The starting design is an 82-residue minibinder whose three helices lie across the β-strands and adjoining loops of a ketosteroid isomerase-like protein from Bacteroidota.

Target: MKLFLILIGTVLITACNPNKNSHNEANIKTIKATLQEQSSAWNNGNMEQYMQGYWNSDSLMFIGKSNITYGWDQTLANYKSKYPDADARGILTFSNIDVKILSPEYAYVIGDWNLVRKTGNIGGKYTLLWKKIDDKWVIISDMTN

Starting binder: KHKMTHDEFVEILAGEVREMLKQMGDDQQGKDEFLGFLQQRRAMAQKALDDVLADPGPELRAQAIKSLRLQVRINDAMIAEF

Co-folded model of the target and the binder:
């Protein structure tokens, strides 16, 4: 009797919000798919498609190691300047991707990035703030070291 | 075109945190996790700033110092919303 009550109580505690869990699962999948589309676009040299993961706004904040880039257009221009050809771009991979859904319209992501290049591999960590804008998850703040 | 001021960027991100906290309601565990995330971002910016300041490099680093101080300020403003 006591064991049966403990089992029932445990089950009830663990099933507190099935709708939230299924929405979180779908949102995590969408965010991870967007990151995969970004790495694919980078690796195909399509920087405009890579930028589709970012908030297309003058209010986009990209935080690099040595400067802040203000807005989507300048971020694209800086990427094209820094990575002008396939050798400079290398092959981009994302790993150790940790996605946290905070609310219906906000999430954060922590992970590792790596560029495999003939001139030597580079990599670092990124911390991303995501917002659902017009029913699409986009990066509104990118801090990469 | 419009060029955002540093104060405007600080307020935009602080405003995003306020709206996010409103959406989170009473989810204290989620709020504590996100506060930790912001503190990590602040620490990364502060370390980058300390590294630039410790390098006796030329005046070319002045823009990097200004940017890294703004990054610390932005994360402090977001943290202050908690």
């Amino acid at each position: 009797m006591k064991l049966f009550l403990i089992l029932i109580g445990t089950v009830l505690i663990t099933a507190c919000n099935p709708n939230k869990n299924s929405h979180n699962e779908a949102n995590i999948k969408t965010i991870k798919a967007t990151l995969q589309e970004q790495s694919s676009a980078w690796n195909n040299g399509n920087m405009e498609q890579y930028m589709q993961g970012y908030w297309n706004s003058d209010s986009l904040m990209f935080i690099g190691k040595s400067n802040i880039t203000y807005g989507w257009d300048q971020t694209l221009a800086n990427y094209k300047s820094k990575y002008p050809d396939a050798d400079a771009r290398g092959i981009l991979t994302f790993s150790n991707i940790d996605v946290k859904i905070l609310s219906p319209e906000y999430a954060y992501v922590i992970g590792d990035w790596n560029l495999v290049r003939k001139t030597g591999n580079i990599g670092g960590k990124y911390t991303l703030l995501w917002k659902k804008i017009d029913d699409k998850w986009v990066i509104i703040s990118d801090m990469t070291n | 075109k419009h060029k955002m001021t540093h104060d405007e960027f600080v307020e935009i991100l602080a405003g995003e945190v306020r709206e996010m906290l409103k959406q989170m309601g009473d989810d204290q565990q989620g709020k504590d996790e996100f506060l930790g995330f912001l503190q990590q971002r602040r620490a990364m910016a502060q370390k980058a700033l300390d590294d630039v300041l410790a390098d006796p490099g030329p005046e070319l680093r002045a823009q990097a110092i200004k940017s890294l101080r703004l990054q610390v300020r932005i994360n402090d403003a977001m943290i202050a919303e908690f």

On binder helix 1, Phe9 and Leu13 cover target Met61, while Glu16, Met20 and Gln23 gather around target Tyr106. Helix 2 faces target Tyr108, Ile110 and Thr127, and helix 3 runs along the target segment from Ile63 to Ile68. All structures and outcomes described here are computed rather than measured. Each mutant is made from, and compared with, the best design so far.

For Glu16→Arg, the model expects binding to fall sharply. The helix 1 glutamate forms a salt bridge with target Lys131, hydrogen-bonds to target Tyr106 and touches target Ile140. Arginine would put a positive charge beside that lysine, but the mutant has no reliable pose, so repulsion is only an inference.

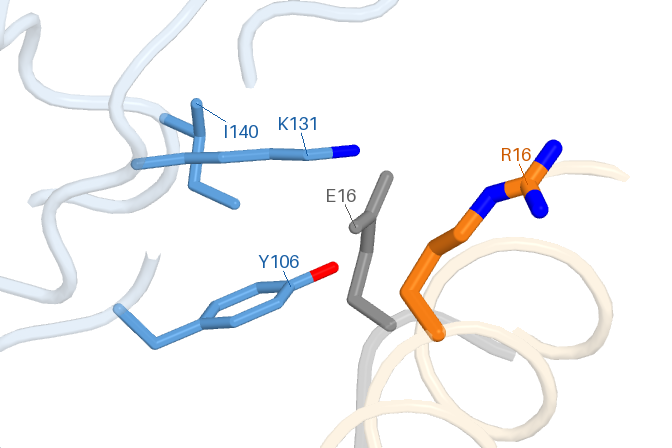
Glu16→Arg is overlaid on the earlier pose, with the old side chain gray, the new one orange and target Tyr106, Lys131 and Ile140 blue. Throughout, dashed lines are the polar contacts of just the one model drawn; the description keeps to bonds found in a majority of the models.

The predicted effect of Glu16→Gln on binding is strongly negative. Again the binder cannot be placed with confidence. Glutamine keeps the approximate size of glutamate and can still hydrogen-bond, which suggests that the negative charge matters.

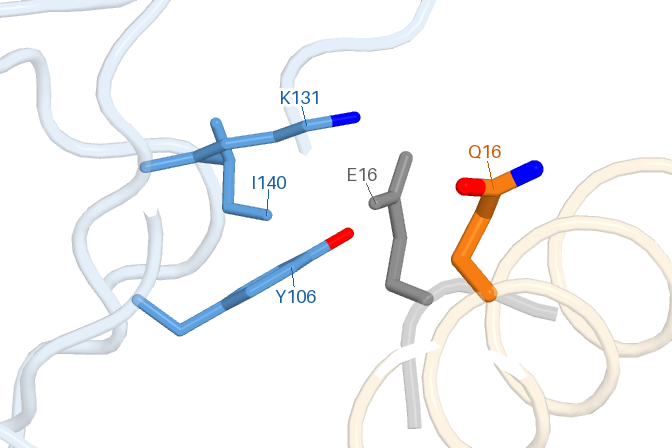
Glu16→Gln is overlaid on the earlier pose beside target Tyr106, Lys131 and Ile140.

Leu68→Ile on binder helix 3 leaves predicted binding flat. Leucine only grazes target Lys65 and isoleucine makes no lasting contact, so little is at stake.

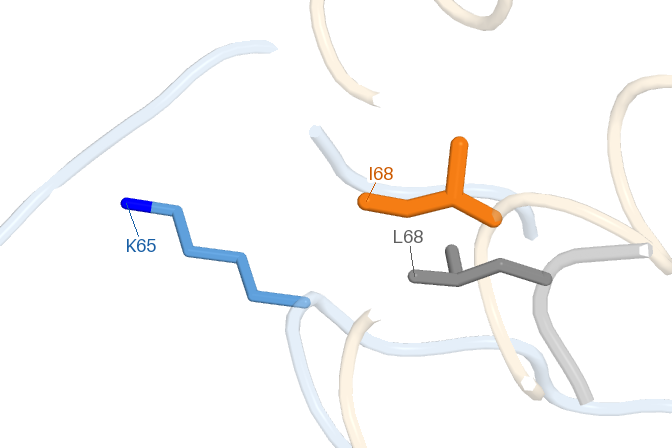
Leu68→Ile is shown with target Lys65.

If Ser67→Gln is applied to helix 3, binding is expected to go down. Serine rests against target Asn67 and Ile68. Glutamine contacts target Ile63 and Ile68 and hydrogen-bonds to the backbone of target Gly64, a bond that binder Gln71 loses. The longer side chain may crowd this loop, and a new salt bridge from binder Lys1 to target Asp73 does not compensate.

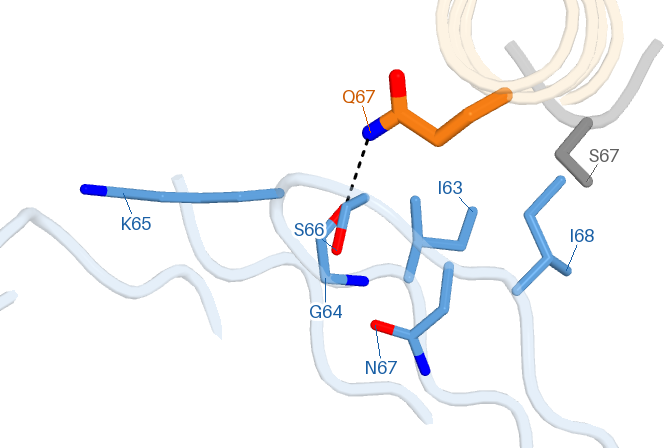
Ser67→Gln is shown along target residues Ile63 to Ile68.

For Met20→Ile on helix 1, the model expects binding to rise, and the substitution is carried forward. Isoleucine keeps the contacts with target Leu102 and Tyr106 and adds target Leu129, so a branched, less flexible side chain may fit this hydrophobic patch better. Contacts also shift elsewhere: binder Leu70 and Gln71 gain interactions with target Ile63, while binder Gln23 loses its bond to the backbone of target Glu105.

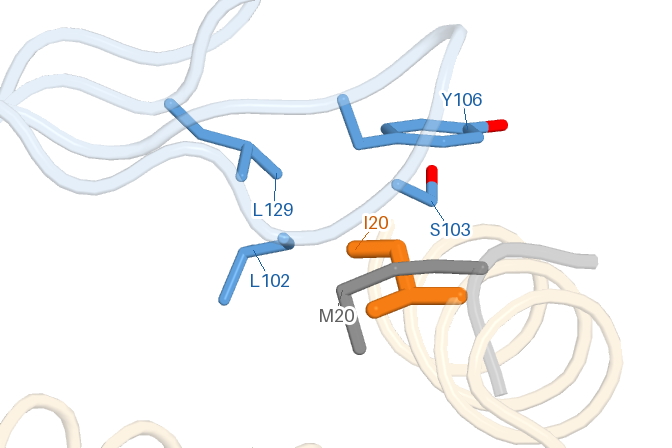
Met20→Ile is shown with target Leu102, Ser103, Tyr106 and Leu129.

The modelled effect of Glu16→Leu on binding is strongly negative. Leucine touches target Leu129 but gives up the bonds to target Tyr106 and Lys131, and binder Gln23 no longer rests against target Ser103. Basic, neutral polar and hydrophobic replacements all fare badly, pointing to a need for the carboxylate.

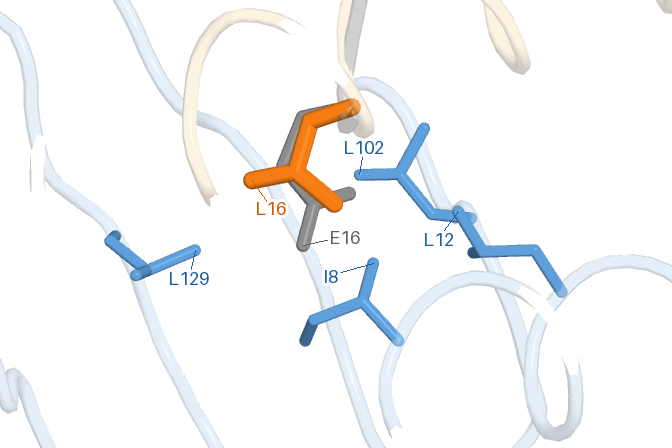
Glu16→Leu is shown with target Ile8, Leu12, Leu102 and Leu129, with the old binder overlaid on the new pose.

Gln23→Asn on helix 1 puts predicted binding far below that of the best design so far. Glutamine hydrogen-bonds to target Ser103 and Glu105, whereas asparagine only brushes target Ser103 and Tyr106. With one methylene fewer, the amide apparently cannot reach its partners. A new salt bridge between binder Asp27 and target Lys20 does not make up the loss.

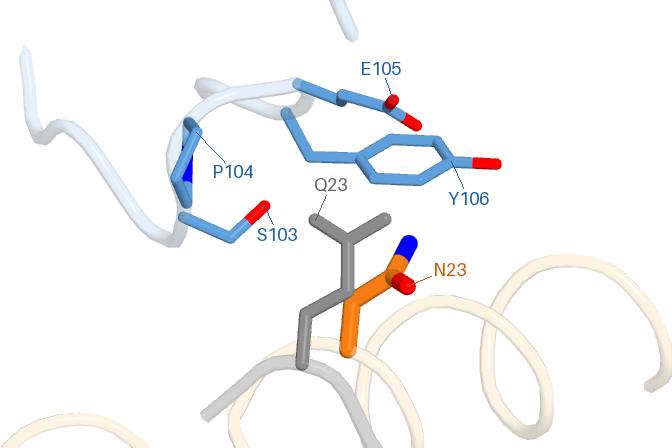
Gln23→Asn is shown with target Ser103, Pro104, Glu105 and Tyr106.

If Phe37→Leu is applied to helix 2, binding is expected to go up, and this mutant becomes the best design so far. Phenylalanine lies against target Tyr108 and Thr127, whereas leucine meets target Lys100, Tyr108 and Ile110. The smaller aliphatic side chain may settle more easily onto these strands. The gain comes even though binder Gln71 loses its hydrogen bonds to the backbone of target Ile63 and Gly64.

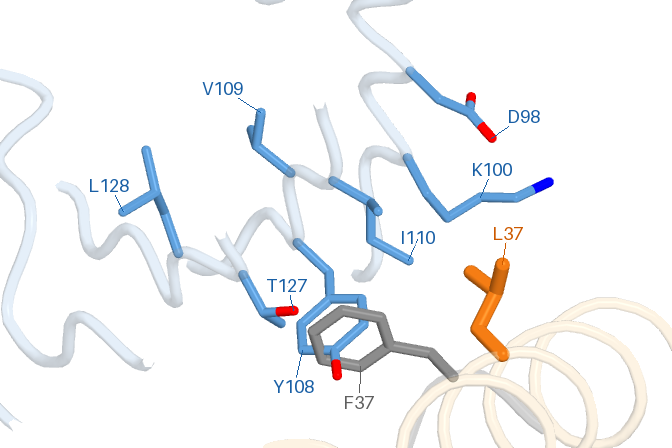
Phe37→Leu is shown with target residues including Lys100, Tyr108, Ile110 and Thr127.

For Leu68→Val, the model expects binding to hold, and leucine stays. A glancing contact with target Asn145 gives way to one with target Lys65, consistent with a peripheral position that tolerates different aliphatic shapes.

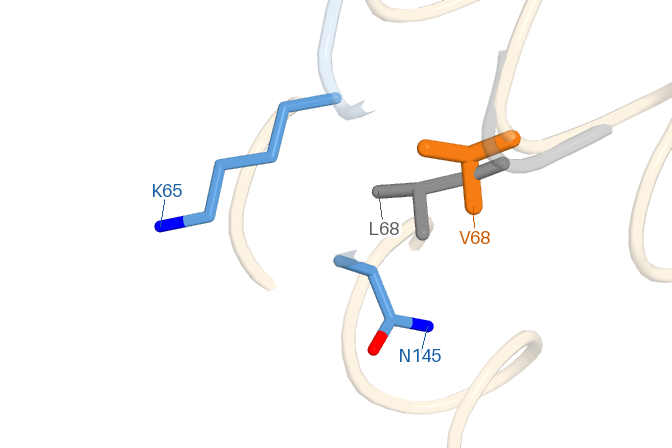
Leu68→Val is shown with target Lys65 and Asn145.

The predicted effect of Ser67→Ala on binding is neutral, so serine is retained. In this design serine hydrogen-bonds to the backbone of target Gly64. Alanine loses that bond but touches target Ser66 and Ile68, while binder Gln71 regains its bond to the backbone of target Ile63. Set beside the glutamine mutant, this suggests that small size matters more here than the hydroxyl.

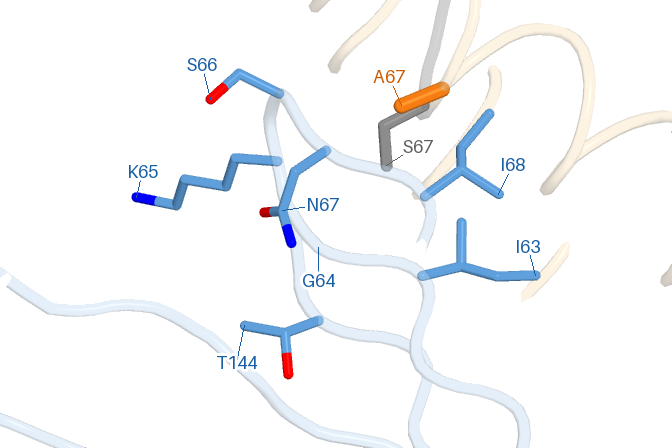
Ser67→Ala is shown with target residues Ile63 to Ile68 and Thr144.

Ala45→Leu on helix 2 leaves computed binding unchanged and is not kept. Both side chains only skim target Asn145. Binder Leu13 and Arg41 pick up contacts with target Met143, without evident benefit.

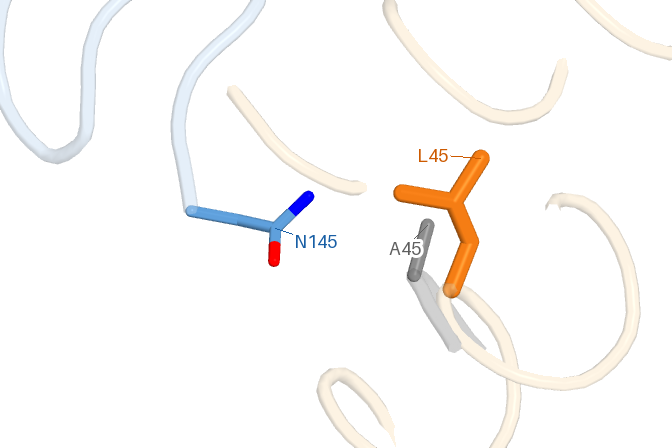
Ala45→Leu is shown with target Asn145.

If Lys1→His is applied at the binder's N-terminus, binding is expected to stay flat. Lysine scarcely reaches target Asp58 and histidine has no steady partner, so the position seems to contribute little. Lysine remains.

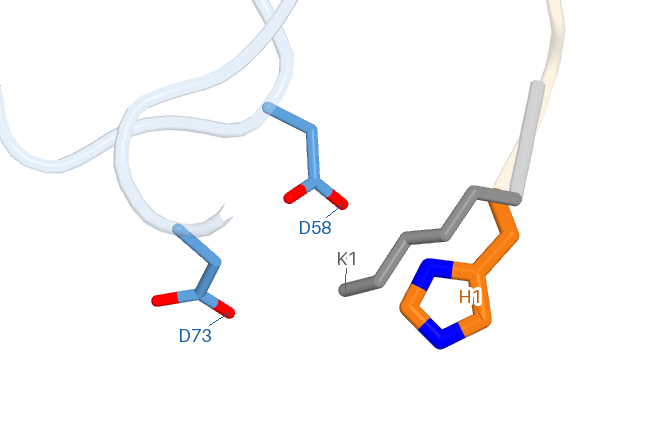
Lys1→His is shown with target Asp58 and Asp73.

For Gln23→Met, the model expects binding to fall steeply. Methionine is long enough to touch target Glu105 and Tyr106, but it lacks the amide that bonds to target Ser103 and Glu105. Nearby, binder Glu16 and Glu19 lose contact with target Ile140 and Tyr106, respectively. Together with the asparagine mutant, this implies that the position needs both reach and hydrogen bonding.

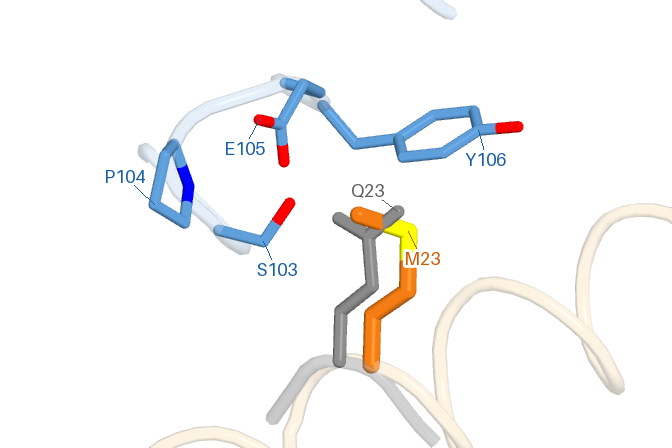
Gln23→Met is shown with target residues Ser103 to Tyr106.

The computed effect of His2→Leu on binding is neutral, and it is not carried forward. In the binder's N-terminal loop, histidine has no persistent target contact, and leucine only grazes target Tyr70, probably burying too little surface to matter.

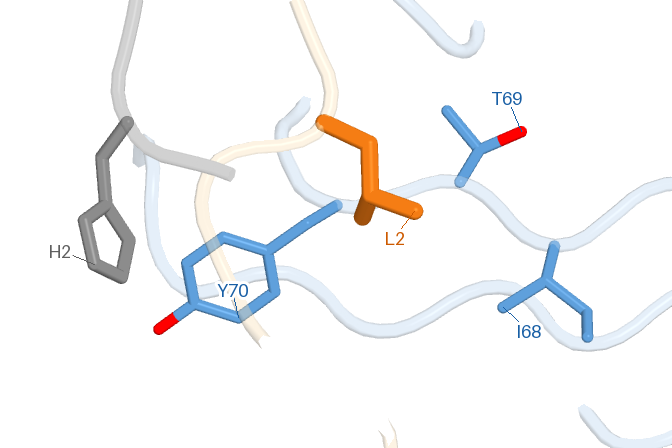
His2→Leu is shown with target Ile68, Thr69 and Tyr70, with the old binder overlaid on the new pose.

Gln63→Glu on helix 3 keeps predicted binding level with the best design so far, which stands. Either side chain rests against target Ser66, and the added charge finds no salt-bridge partner on the target.

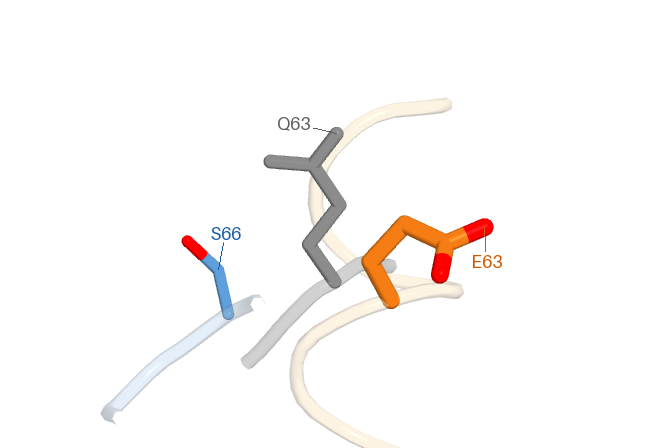
Gln63→Glu is shown with target Ser66.

If Arg41→Ser is applied to helix 2, binding is expected to go up, and the substitution is kept. Serine preserves arginine's hydrogen bond and packing with target Thr127 but no longer touches target Ile110, which binder Gln40 and Met44 now contact. Binder His6 also meets target Ile68. Removing a long, charged side chain plausibly lets its neighbours close in on the sheet while the polar contact survives.

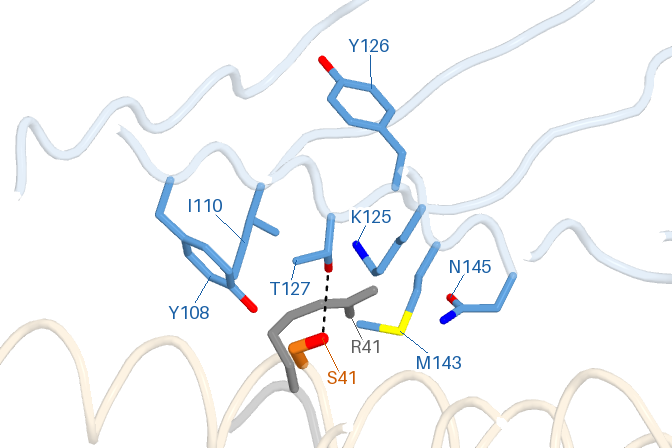
Arg41→Ser is shown with target residues including Ile110, Lys125, Thr127 and Met143.

For Glu33→Tyr on helix 2, the model expects binding to hold, and glutamate stays. Tyrosine still lies against target Lys100 but trades the salt bridge with it for a hydrogen bond to target Asp98, apparently an even exchange.

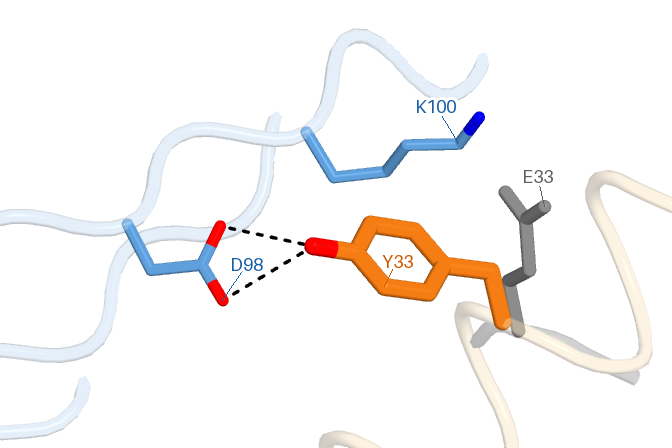
Glu33→Tyr is shown with target Asp98 and Lys100.

The best design overall is Met20→Ile/Phe37→Leu/Arg41→Ser. It ranks far above the starting design in predicted binding, and its interface is modelled with confidence.

Final binder: KHKMTHDEFVEILAGEVREILKQMGDDQQGKDEFLGLLQQSRAMAQKALDDVLADPGPELRAQAIKSLRLQVRINDAMIAEF

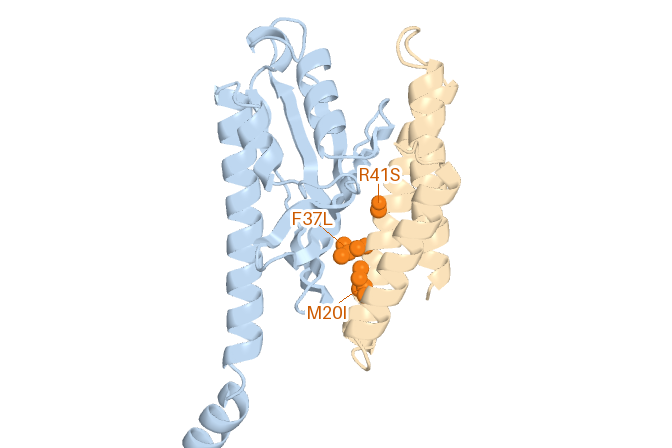
The final complex is shown with the target pale blue, the binder pale orange and the side chains of binder Ile20, Leu37 and Ser41 as orange spheres.

Against this target, the predictions favor hydrophobic coverage of the strands, joined to precise polar contacts around target Tyr106. The most sensitive binder positions tested are 16 and 23. Position 16 favors glutamate, which hydrogen-bonds to target Tyr106 and, in earlier models though not the final one, pairs with target Lys131. Position 23 favors glutamine, whose amide reaches target Ser103 and Glu105.

Over the sheet, the preferred binder side chains are compact: isoleucine at 20 against target Leu102 and Tyr106, leucine at 37 against target Tyr108 and Ile110, and serine at 41 bonded to target Thr127. Binder Phe9, Leu13, Leu70 and Ile74 cover the patch formed by target Met61, Ile63, Ile68 and Met143, and binder Gln71 bonds to the adjacent target backbone, although no mutant tests these positions. Binder position 67 suits a small residue, either serine or alanine.

The predictions argue against removing the carboxylate at 16, shortening the side chain or losing the amide at 23, and placing a long residue such as glutamine at 67. The substitutions tried at binder positions 1, 2, 33, 45, 63 and 68 are tolerated but offer no predicted gain.